The target is a sterol-binding protein from Alphaproteobacteria: MTSDALAQVTAGLKDAVGEDCGLGAVVKFDFGSEGVVVIDATAVPNIVDNEDRPAQCTLKQSIADFAAMSEGTLGAAQAMMTGRLKIEGDMGLAMRIDGALSRGR

The starting binder is an antibody Fv: VH: QVQLVQSGAEVKKPGASVKVSCKASGYNFLFHSINWVRQAPRQGLEWMGMISGSGRTIRYAQKFKDRVTMTRDTSTSTVYMELSSLRSEDTAVYYCARLVRFLFENYLDYWGQGTLVTVSS VL: DIVMTQTPLSLSVTPGQPASISCRSSESLVAILGANQLYWYLHKPGQPPQLLIYLASNRDSGVPDRFSGSGSGTDFTLKISRVEAEDVGVYYCMQANLYSVTFGGGTKVEIK

Co-folded model of the target and the binder:
């Protein structure tokens, strides 16, 4: 069902989100054939799962590229310019994602 | 709970090497690099280099590139920093720290407790 | 490498008085979506550095509201509205890109 890589990304995102990341919206990481991770922050506690559904902002990339960005070995500008990251929907929400994911500190 | 636990203090003679460990727990290694930062007495923070979570990407600060080696043991979730040809000016507290990098954030969020390395004749 | 220049090198502050620390980067720190990728750390004696401000102006969890960050592009400021004894330490601005992590030279804050 959920691949080992998808499960690892999902667990990492759950940890980063905590109880309430503060986004107030639905955000989706779309890894294509590898699956999705949906963060539903419209209610507290926030929900992080693998059930595909509509979102206000969708980030499309491979899990490998997501990991490289998280490790600091691939930059967002480089990824977007080369088609390794595509952001669809609310760009203002996209800008807030990083701050929300660091809130669990 | 994210934790970075470093090996204990070391006393070394000039010309020796030191290998400091940093054991990580409480997060998915796939997401984060480990960076090494030191502070010598009366000096500022100085970045030494990084190793990615997979271990396939390693970057060293130019100042240290000929003397530093960073490695990872995935089975124990531990990163190592080895500094060779030690000199007295290498006396410092050495920190490991986790880098958070997503869309546009780039910062060190969790730090180890620090490892004092003293180099004396 | 991006050079981070901090001023002043030290501050001796009467308790309850404000403090202001400046950081200038050699290149713009604005990311592709407009975020200023500038971070402030406090290094207290006997502790590892701790994050105070992320993305130039946002306080990290648990940081008192007397700390504020501002600025954009290449010019950034950390302000402490009322310095308290617990604020003693060395303050650093920091940036990270794909190639390196760079700290400012540090600003030592003391109570006089």
């Amino acid at each position: 069902m959920t691949s080992d890589a998808l499960a690892q990304v999902t667990a990492g995102l759950k940890d980063a989100v905590g109880e309430d990341c503060g986004l107030g919206a639905v955000v989706k990481f779309d890894f294509g054939s590898e699956g999705v991770v949906v963060i539903d922050a419209t209610a507290v506690p926030n929900i992080v799962d693998n059930e595909d559904r509509p979102a206000q902002c969708t980030l499309k990339q491979s899990i490998a590229d997501f990991a490289a960005m998280s490790e600091g070995t691939l930059g967002a500008a480089q990824a977007m310019m080369t088609g390794r990251l595509k952001i669809e929907g609310d760009m203002g929400l996209a800008m807030r994602i990083d701050g929300a994911l660091s809130r669990g500190r | 709970q994210v934790q970075l636990v470093q090996s204990g203090a070391e006393v070394k003679k000039p010309g020796a090497s030191v290998k400091v460990s940093c054991k990580a727990s409480g997060y998915n290694f796939l997401f984060h690099s480990i960076n090494w930062v030191r502070q010598a007495p009366r000096q500022g923070l100085e970045w030494m280099g990084m190793i990615s979570g997979s271990g396939r990407t390693i970057r060293y600060a130019q100042k240290f590139k000929d003397r530093v080696t960073m490695t990872r043991d995935t089975s124990t979730s531990t990163v190592y920093m080895e500094l060779s040809s030690l000199r007295s000016e290498d006396t410092a507290v050495y920190y490991c720290a986790r880098l958070v990098r997503f869309l546009f954030e780039n910062y060190l969020d969790y730090w180890g407790q620090g490892t004092l390395v003293t180099v004396s004749s | 490498d991006i050079v981070m220049t901090q001023t002043p090198l030290s501050l001796s502050v009467t308790p309850g008085q404000p403090a202001s620390i400046s950081c200038r980067s050699s290149e713009s720190l604005v990311a592709i979506l407009g975020a200023n990728q500038l971070y402030w750390y406090l290094h207290k004696p006997g502790q590892p550095p701790q994050l105070l401000i992320y993305l130039a102006s946002n306080r990290d969890s648990g940081v008192p509201d007397r700390f504020s960050g501002s600025g954009s592009g290449t010019d950034f400021t950390l302000k402490i509205s009322r310095v308290e004894a617990e604020d003693v330490g060395v303050y650093y601005c920091m940036q990270a890109n794909l190639y390196s992590v760079t700290f400012g030279g540090g600003t030592k804050v003391e109570i006089k």

All structures and binding effects described here are computed, not measured. Numbering runs sequentially along each chain, and binder residues are marked heavy or light.

The site includes target helices bearing F66, M69 and E71 in one stretch and M95 and D98 in another, along with the strand residue L59. At the start, CDR-H3 lays heavy F102, L103 and F104 against this largely hydrophobic surface and hydrogen-bonds to target D98 through its backbone. CDR-H1 meets the helix around target Q8, CDR-H2 sits by target E71 and T73, and CDR-L1 covers target A77, M80 and M95. Each candidate is made from the best design so far, called the parent.

Q: What happens with heavy G53A + light Q37N?

A: Predicted binding is about the same, so the parent stays. Heavy position 53 in CDR-H2 only grazes target E71, with or without a methyl group, and neither amide at light position 37 holds a lasting contact.

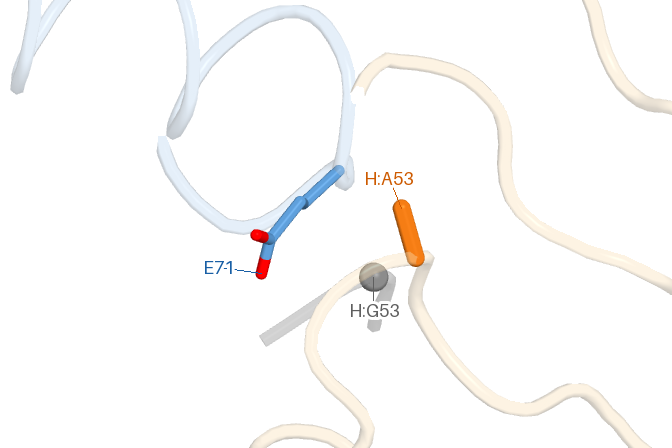
Heavy G53A is shown near target E71, with the old side chain gray, the new one orange and the target blue. Only one of the repeated predictions is pictured each time, with dashes for its possible hydrogen bonds; the text goes by what most predictions agree on, which may be fewer bonds.

Q: How does heavy M50N + heavy R59A fare?

A: This candidate is predicted to bind worse and is dropped. In CDR-H2, heavy M50 and R59 brush target E71 and T73 respectively, while their replacements make no stable contact. Such faint losses hardly explain the result.

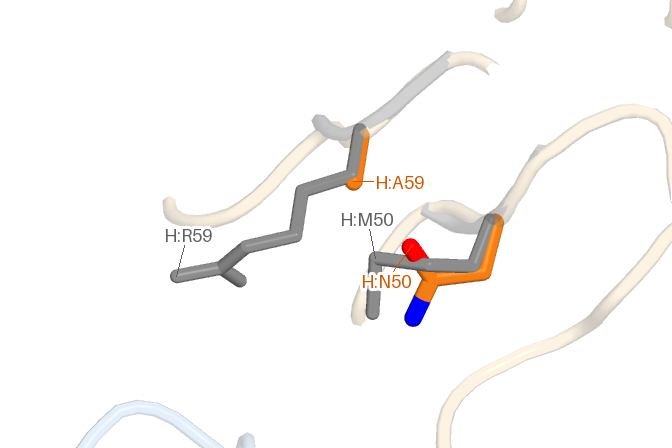
Heavy M50N + heavy R59A is shown with the old binder laid onto the new pose and no target residue near enough to draw.

Q: What comes of heavy G53S + light L33F?

A: It is superior by the score and becomes the parent. Light L33 in CDR-L1 rests against target M95, whereas phenylalanine also reaches target M80 and M91. Aromatic rings pack well against flexible methionines, and heavy S53 has no lasting contact, so the ring is the likelier contributor, though it is not tested alone.

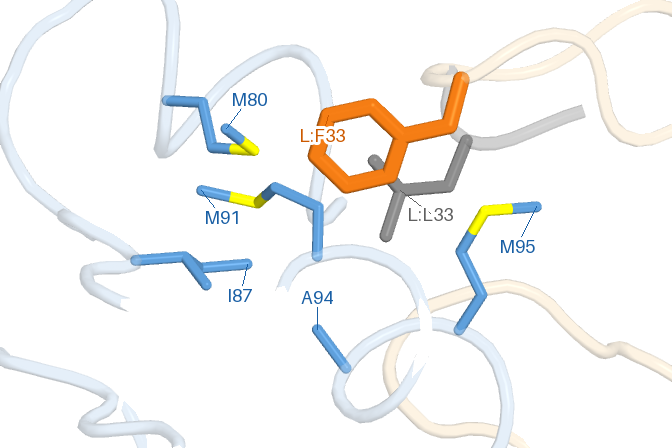
Light L33F is shown with target M80, I87, M91, A94 and M95.

Q: What does heavy R101H + heavy E105L do in CDR-H3?

A: The pair is predicted to bind better, and both mutations carry forward. Heavy H101 keeps arginine's contact with target G72 and adds hydrogen bonds to the backbone of target S70 and G72. Heavy L105 gives up glutamate's salt bridge to target R105 but retains the packing and backbone bond with target D98. The new bonds may outweigh the lost charge pair.

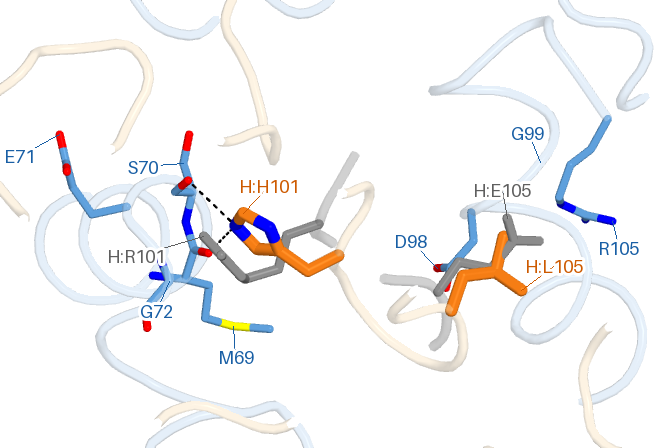
Heavy R101H + heavy E105L is shown with target M69 through G72, D98, G99 and R105.

Q: How does heavy F29W + heavy L103R compare?

A: It is predicted to bind far worse, and the parent stands. Heavy F29 lies against target G12, but tryptophan only skims target Q8. Heavy L103 contacts target L59 and I87; arginine instead lies among target F29, L59, F66 and M69, bonding to target Q61 and losing the backbone bond to target D98. Burying a charge among hydrophobic residues is probably costly, although either mutation could contribute.

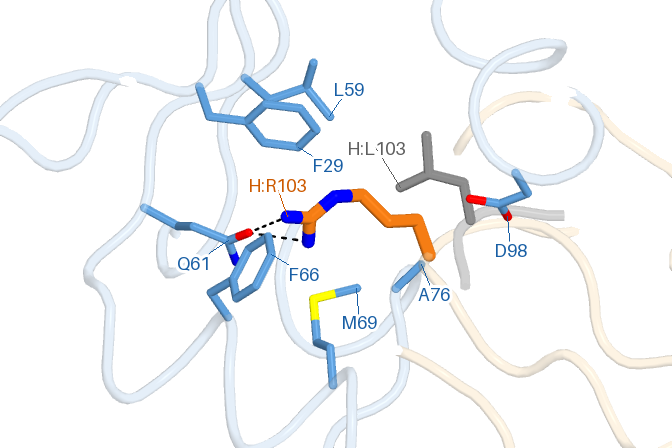
Heavy L103R is shown with target residues including F29, L59, Q61, F66, M69 and D98.

Q: What follows from heavy S52T + heavy H101S?

A: Superior by the score, this candidate takes over as parent. Heavy T52 packs against target E71 where serine made a hydrogen bond. Heavy S101 trades histidine's contacts for a bond to the backbone of target M69. The pose shifts, bringing heavy F31 onto target Q8 and V9 and letting heavy S33 bond to the backbone of target E71. A smaller residue at heavy position 101 may permit this new seating.

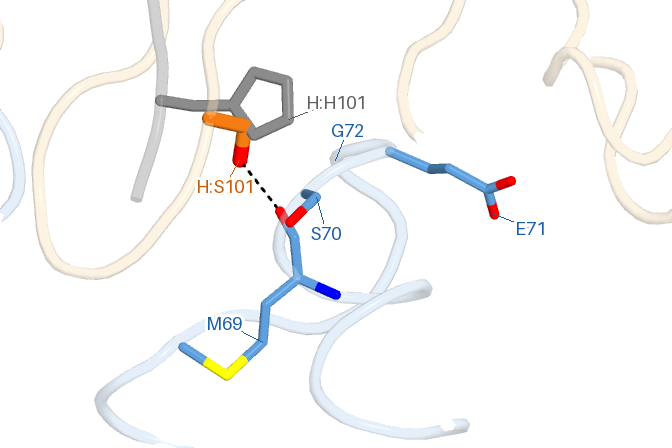
Heavy H101S is shown beside target M69, S70, E71 and G72.

Q: What about heavy L103R + light I32L?

A: It is far inferior by the score and is discarded. Light L32 touches target A76, A77 and M80 just as isoleucine does. Heavy R103 again sits among target F29, L59 and M69, this time keeping its backbone bond, while heavy F102 loses target L59 and M69. With both arginine candidates falling sharply, the likely lesson is that this hydrophobic patch tolerates a long, charged side chain poorly.

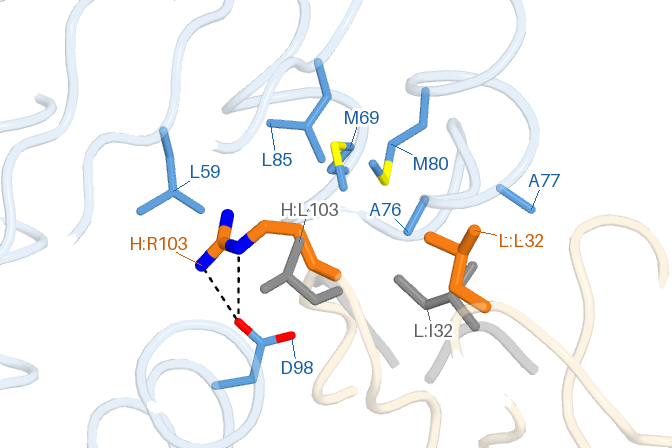
Heavy L103R + light I32L is shown with target L59, M69, A76, A77, M80, L85 and D98.

Q: Where does heavy H32K + heavy Y110Q land?

A: It is roughly level by the score and is not kept. Histidine and lysine at heavy position 32 both sit at the fringe of target E71, and heavy position 110 has no persistent contact either way.

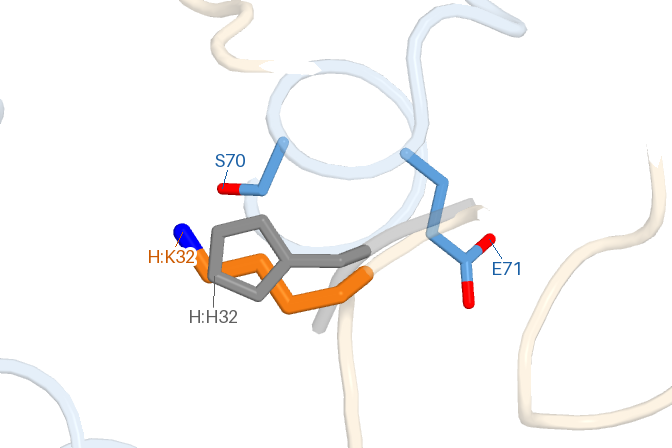
Heavy H32K is shown near target S70 and E71.

Q: What is the effect of heavy F102Y + heavy F104Y?

A: The candidate is predicted to bind far better and becomes the parent. Heavy Y102 preserves the ring's packing with target F29, L59, F66, M69 and D98, adds target I97, and gains a hydrogen bond to target Q61 and a backbone bond to target D98. Heavy Y104 keeps target M95 and D98, adds target R96, and bonds to the backbone of target M95, I97, D98 and G99. Tyrosine seems to suit these places because its ring covers hydrophobic surface while its hydroxyl finds polar partners.

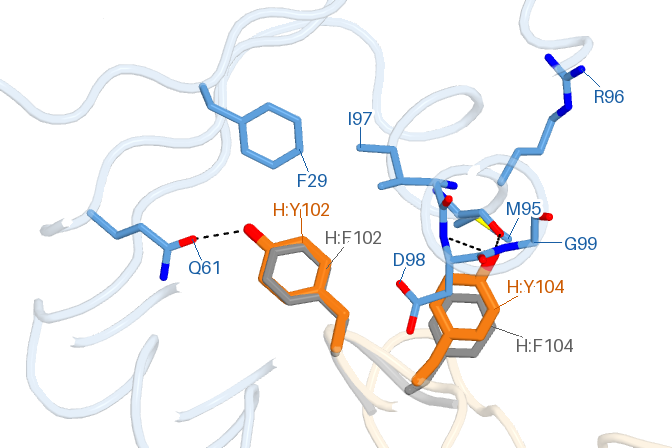
Heavy F102Y + heavy F104Y is shown with target F29, Q61 and M95 through G99.

Q: How does heavy L105R + light F33M turn out?

A: It is inferior by the score, so neither mutation stays. Heavy R105 keeps target D98 and adds contacts with target G99 and S102, including a hydrogen bond to the latter, but heavy Y104 loses its bonds to the backbone of target D98 and G99. Light M33 holds target M95 and exchanges target A94 for M91. Disturbing the tyrosine or removing the light-chain ring may cost more than arginine adds.

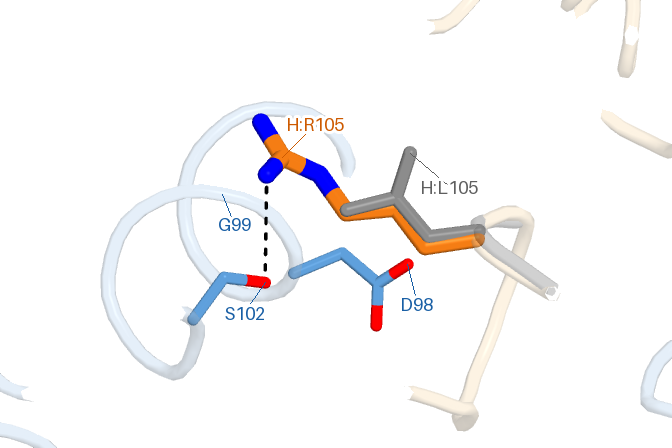
Heavy L105R is shown with target D98, G99 and S102.

Q: What happens with heavy H32R + heavy Y104F?

A: This pair is predicted to bind worse and is set aside. Heavy R32 gains a bond to the backbone of target L101, where histidine made only glancing contacts elsewhere. Heavy F104 still rests on target M95 and D98 but lacks tyrosine's bonds to that helix's backbone, which suggests that the hydroxyl matters.

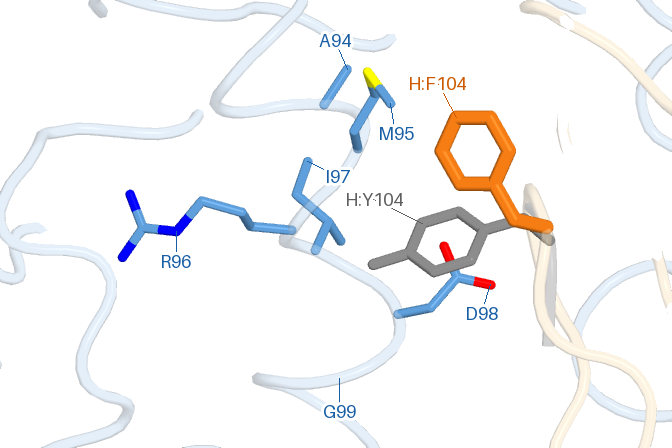
Heavy Y104F is shown against target A94 through G99.

Q: And heavy R56Y + heavy Y110W?

A: Predicted binding hardly moves, and the parent remains. Heavy R56 only brushes target A64, and neither new ring settles on the target. Aromatic bulk appears to offer little without a surface to meet.

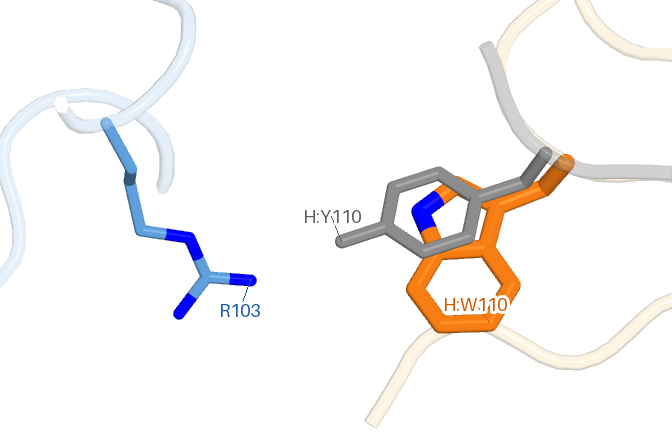
Heavy Y110W is shown with target R103.

Q: What does heavy S53Y + heavy S54N do?

A: It about ties with the parent by the score and is not adopted. Heavy Y53 loses serine's faint touch on target E71, and heavy N54 merely grazes that glutamate where serine hydrogen-bonded to it. That bond may therefore be dispensable.

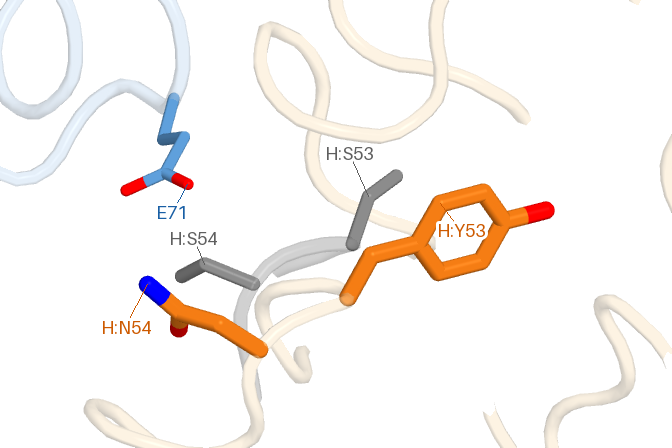
Heavy S53Y + heavy S54N is shown near target E71.

Q: How does heavy S101R + light F33M fare?

A: It is predicted to bind far worse and is dropped. Heavy R101 leans on target G72 in place of serine's bond to target M69, and heavy Y102 and Y104 both lose packing with target D98. Light M33 keeps target M95 but loses target A94. The earlier candidate carrying light F33M falls less, so arginine probably adds harm by unsettling CDR-H3.

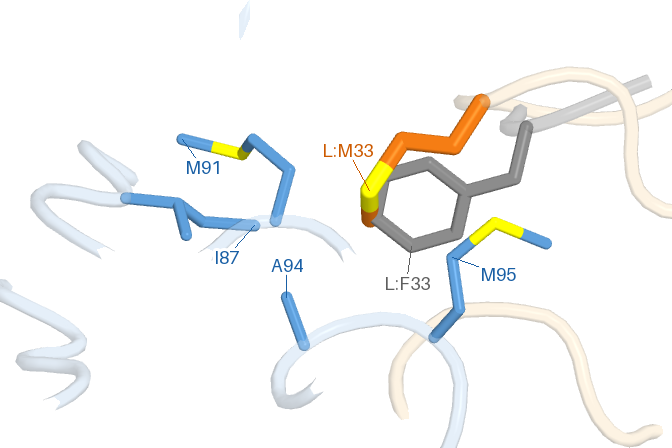
Light F33M is shown with target I87, M91, A94 and M95.

Q: What comes of heavy T52S + light Y99R?

A: It is predicted to bind about as well, leaving the parent in place. Serine and threonine at heavy position 52 both contact target E71, and light position 99 in CDR-L3 stays unengaged. This hints that heavy H101S mattered more than heavy S52T when they arrived together.

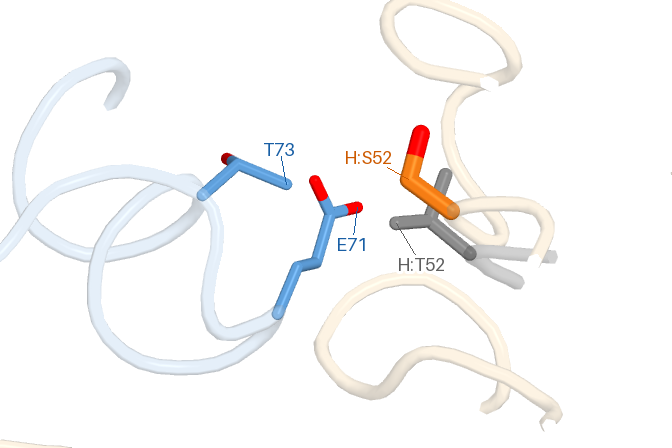
Heavy T52S is shown beside target E71 and T73.

The best design overall carries heavy S52T + G53S + R101S + F102Y + F104Y + E105L with light L33F. It is predicted to bind far better than the start, and its interface is modelled with confidence.

Its sequence is: VH: QVQLVQSGAEVKKPGASVKVSCKASGYNFLFHSINWVRQAPRQGLEWMGMITSSGRTIRYAQKFKDRVTMTRDTSTSTVYMELSSLRSEDTAVYYCARLVSYLYLNYLDYWGQGTLVTVSS VL: DIVMTQTPLSLSVTPGQPASISCRSSESLVAIFGANQLYWYLHKPGQPPQLLIYLASNRDSGVPDRFSGSGSGTDFTLKISRVEAEDVGVYYCMQANLYSVTFGGGTKVEIK

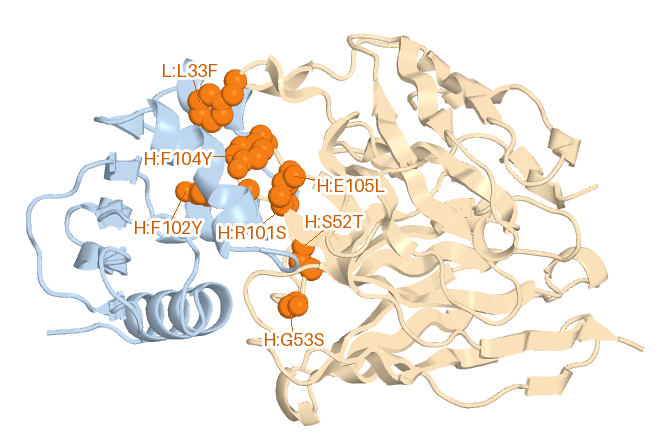
The whole final complex is shown with the target pale blue, the binder pale orange and side chains that differ from the start as orange spheres.

Against this target, the predictions favor an interface carried by CDR-H3, with its backbone bonded to target D98. They favor tyrosine at heavy position 102, spanning the hydrophobic patch and reaching target Q61, and at heavy position 104, bonding along the backbone around target M95 to G99. Alongside these, they prefer a small polar serine at heavy position 101 and leucines at heavy positions 103 and 105, with phenylalanine at light position 33 against target M95. Because mutations come in pairs, these individual preferences remain inferences.

Changes tried at heavy positions 53, 54, 56 and 110 appear to offer little. What the predictions disfavor is removing the hydroxyl of heavy Y104, replacing heavy M50 and R59 together, and placing arginine at heavy position 105 or, above all, at heavy position 101 or 103.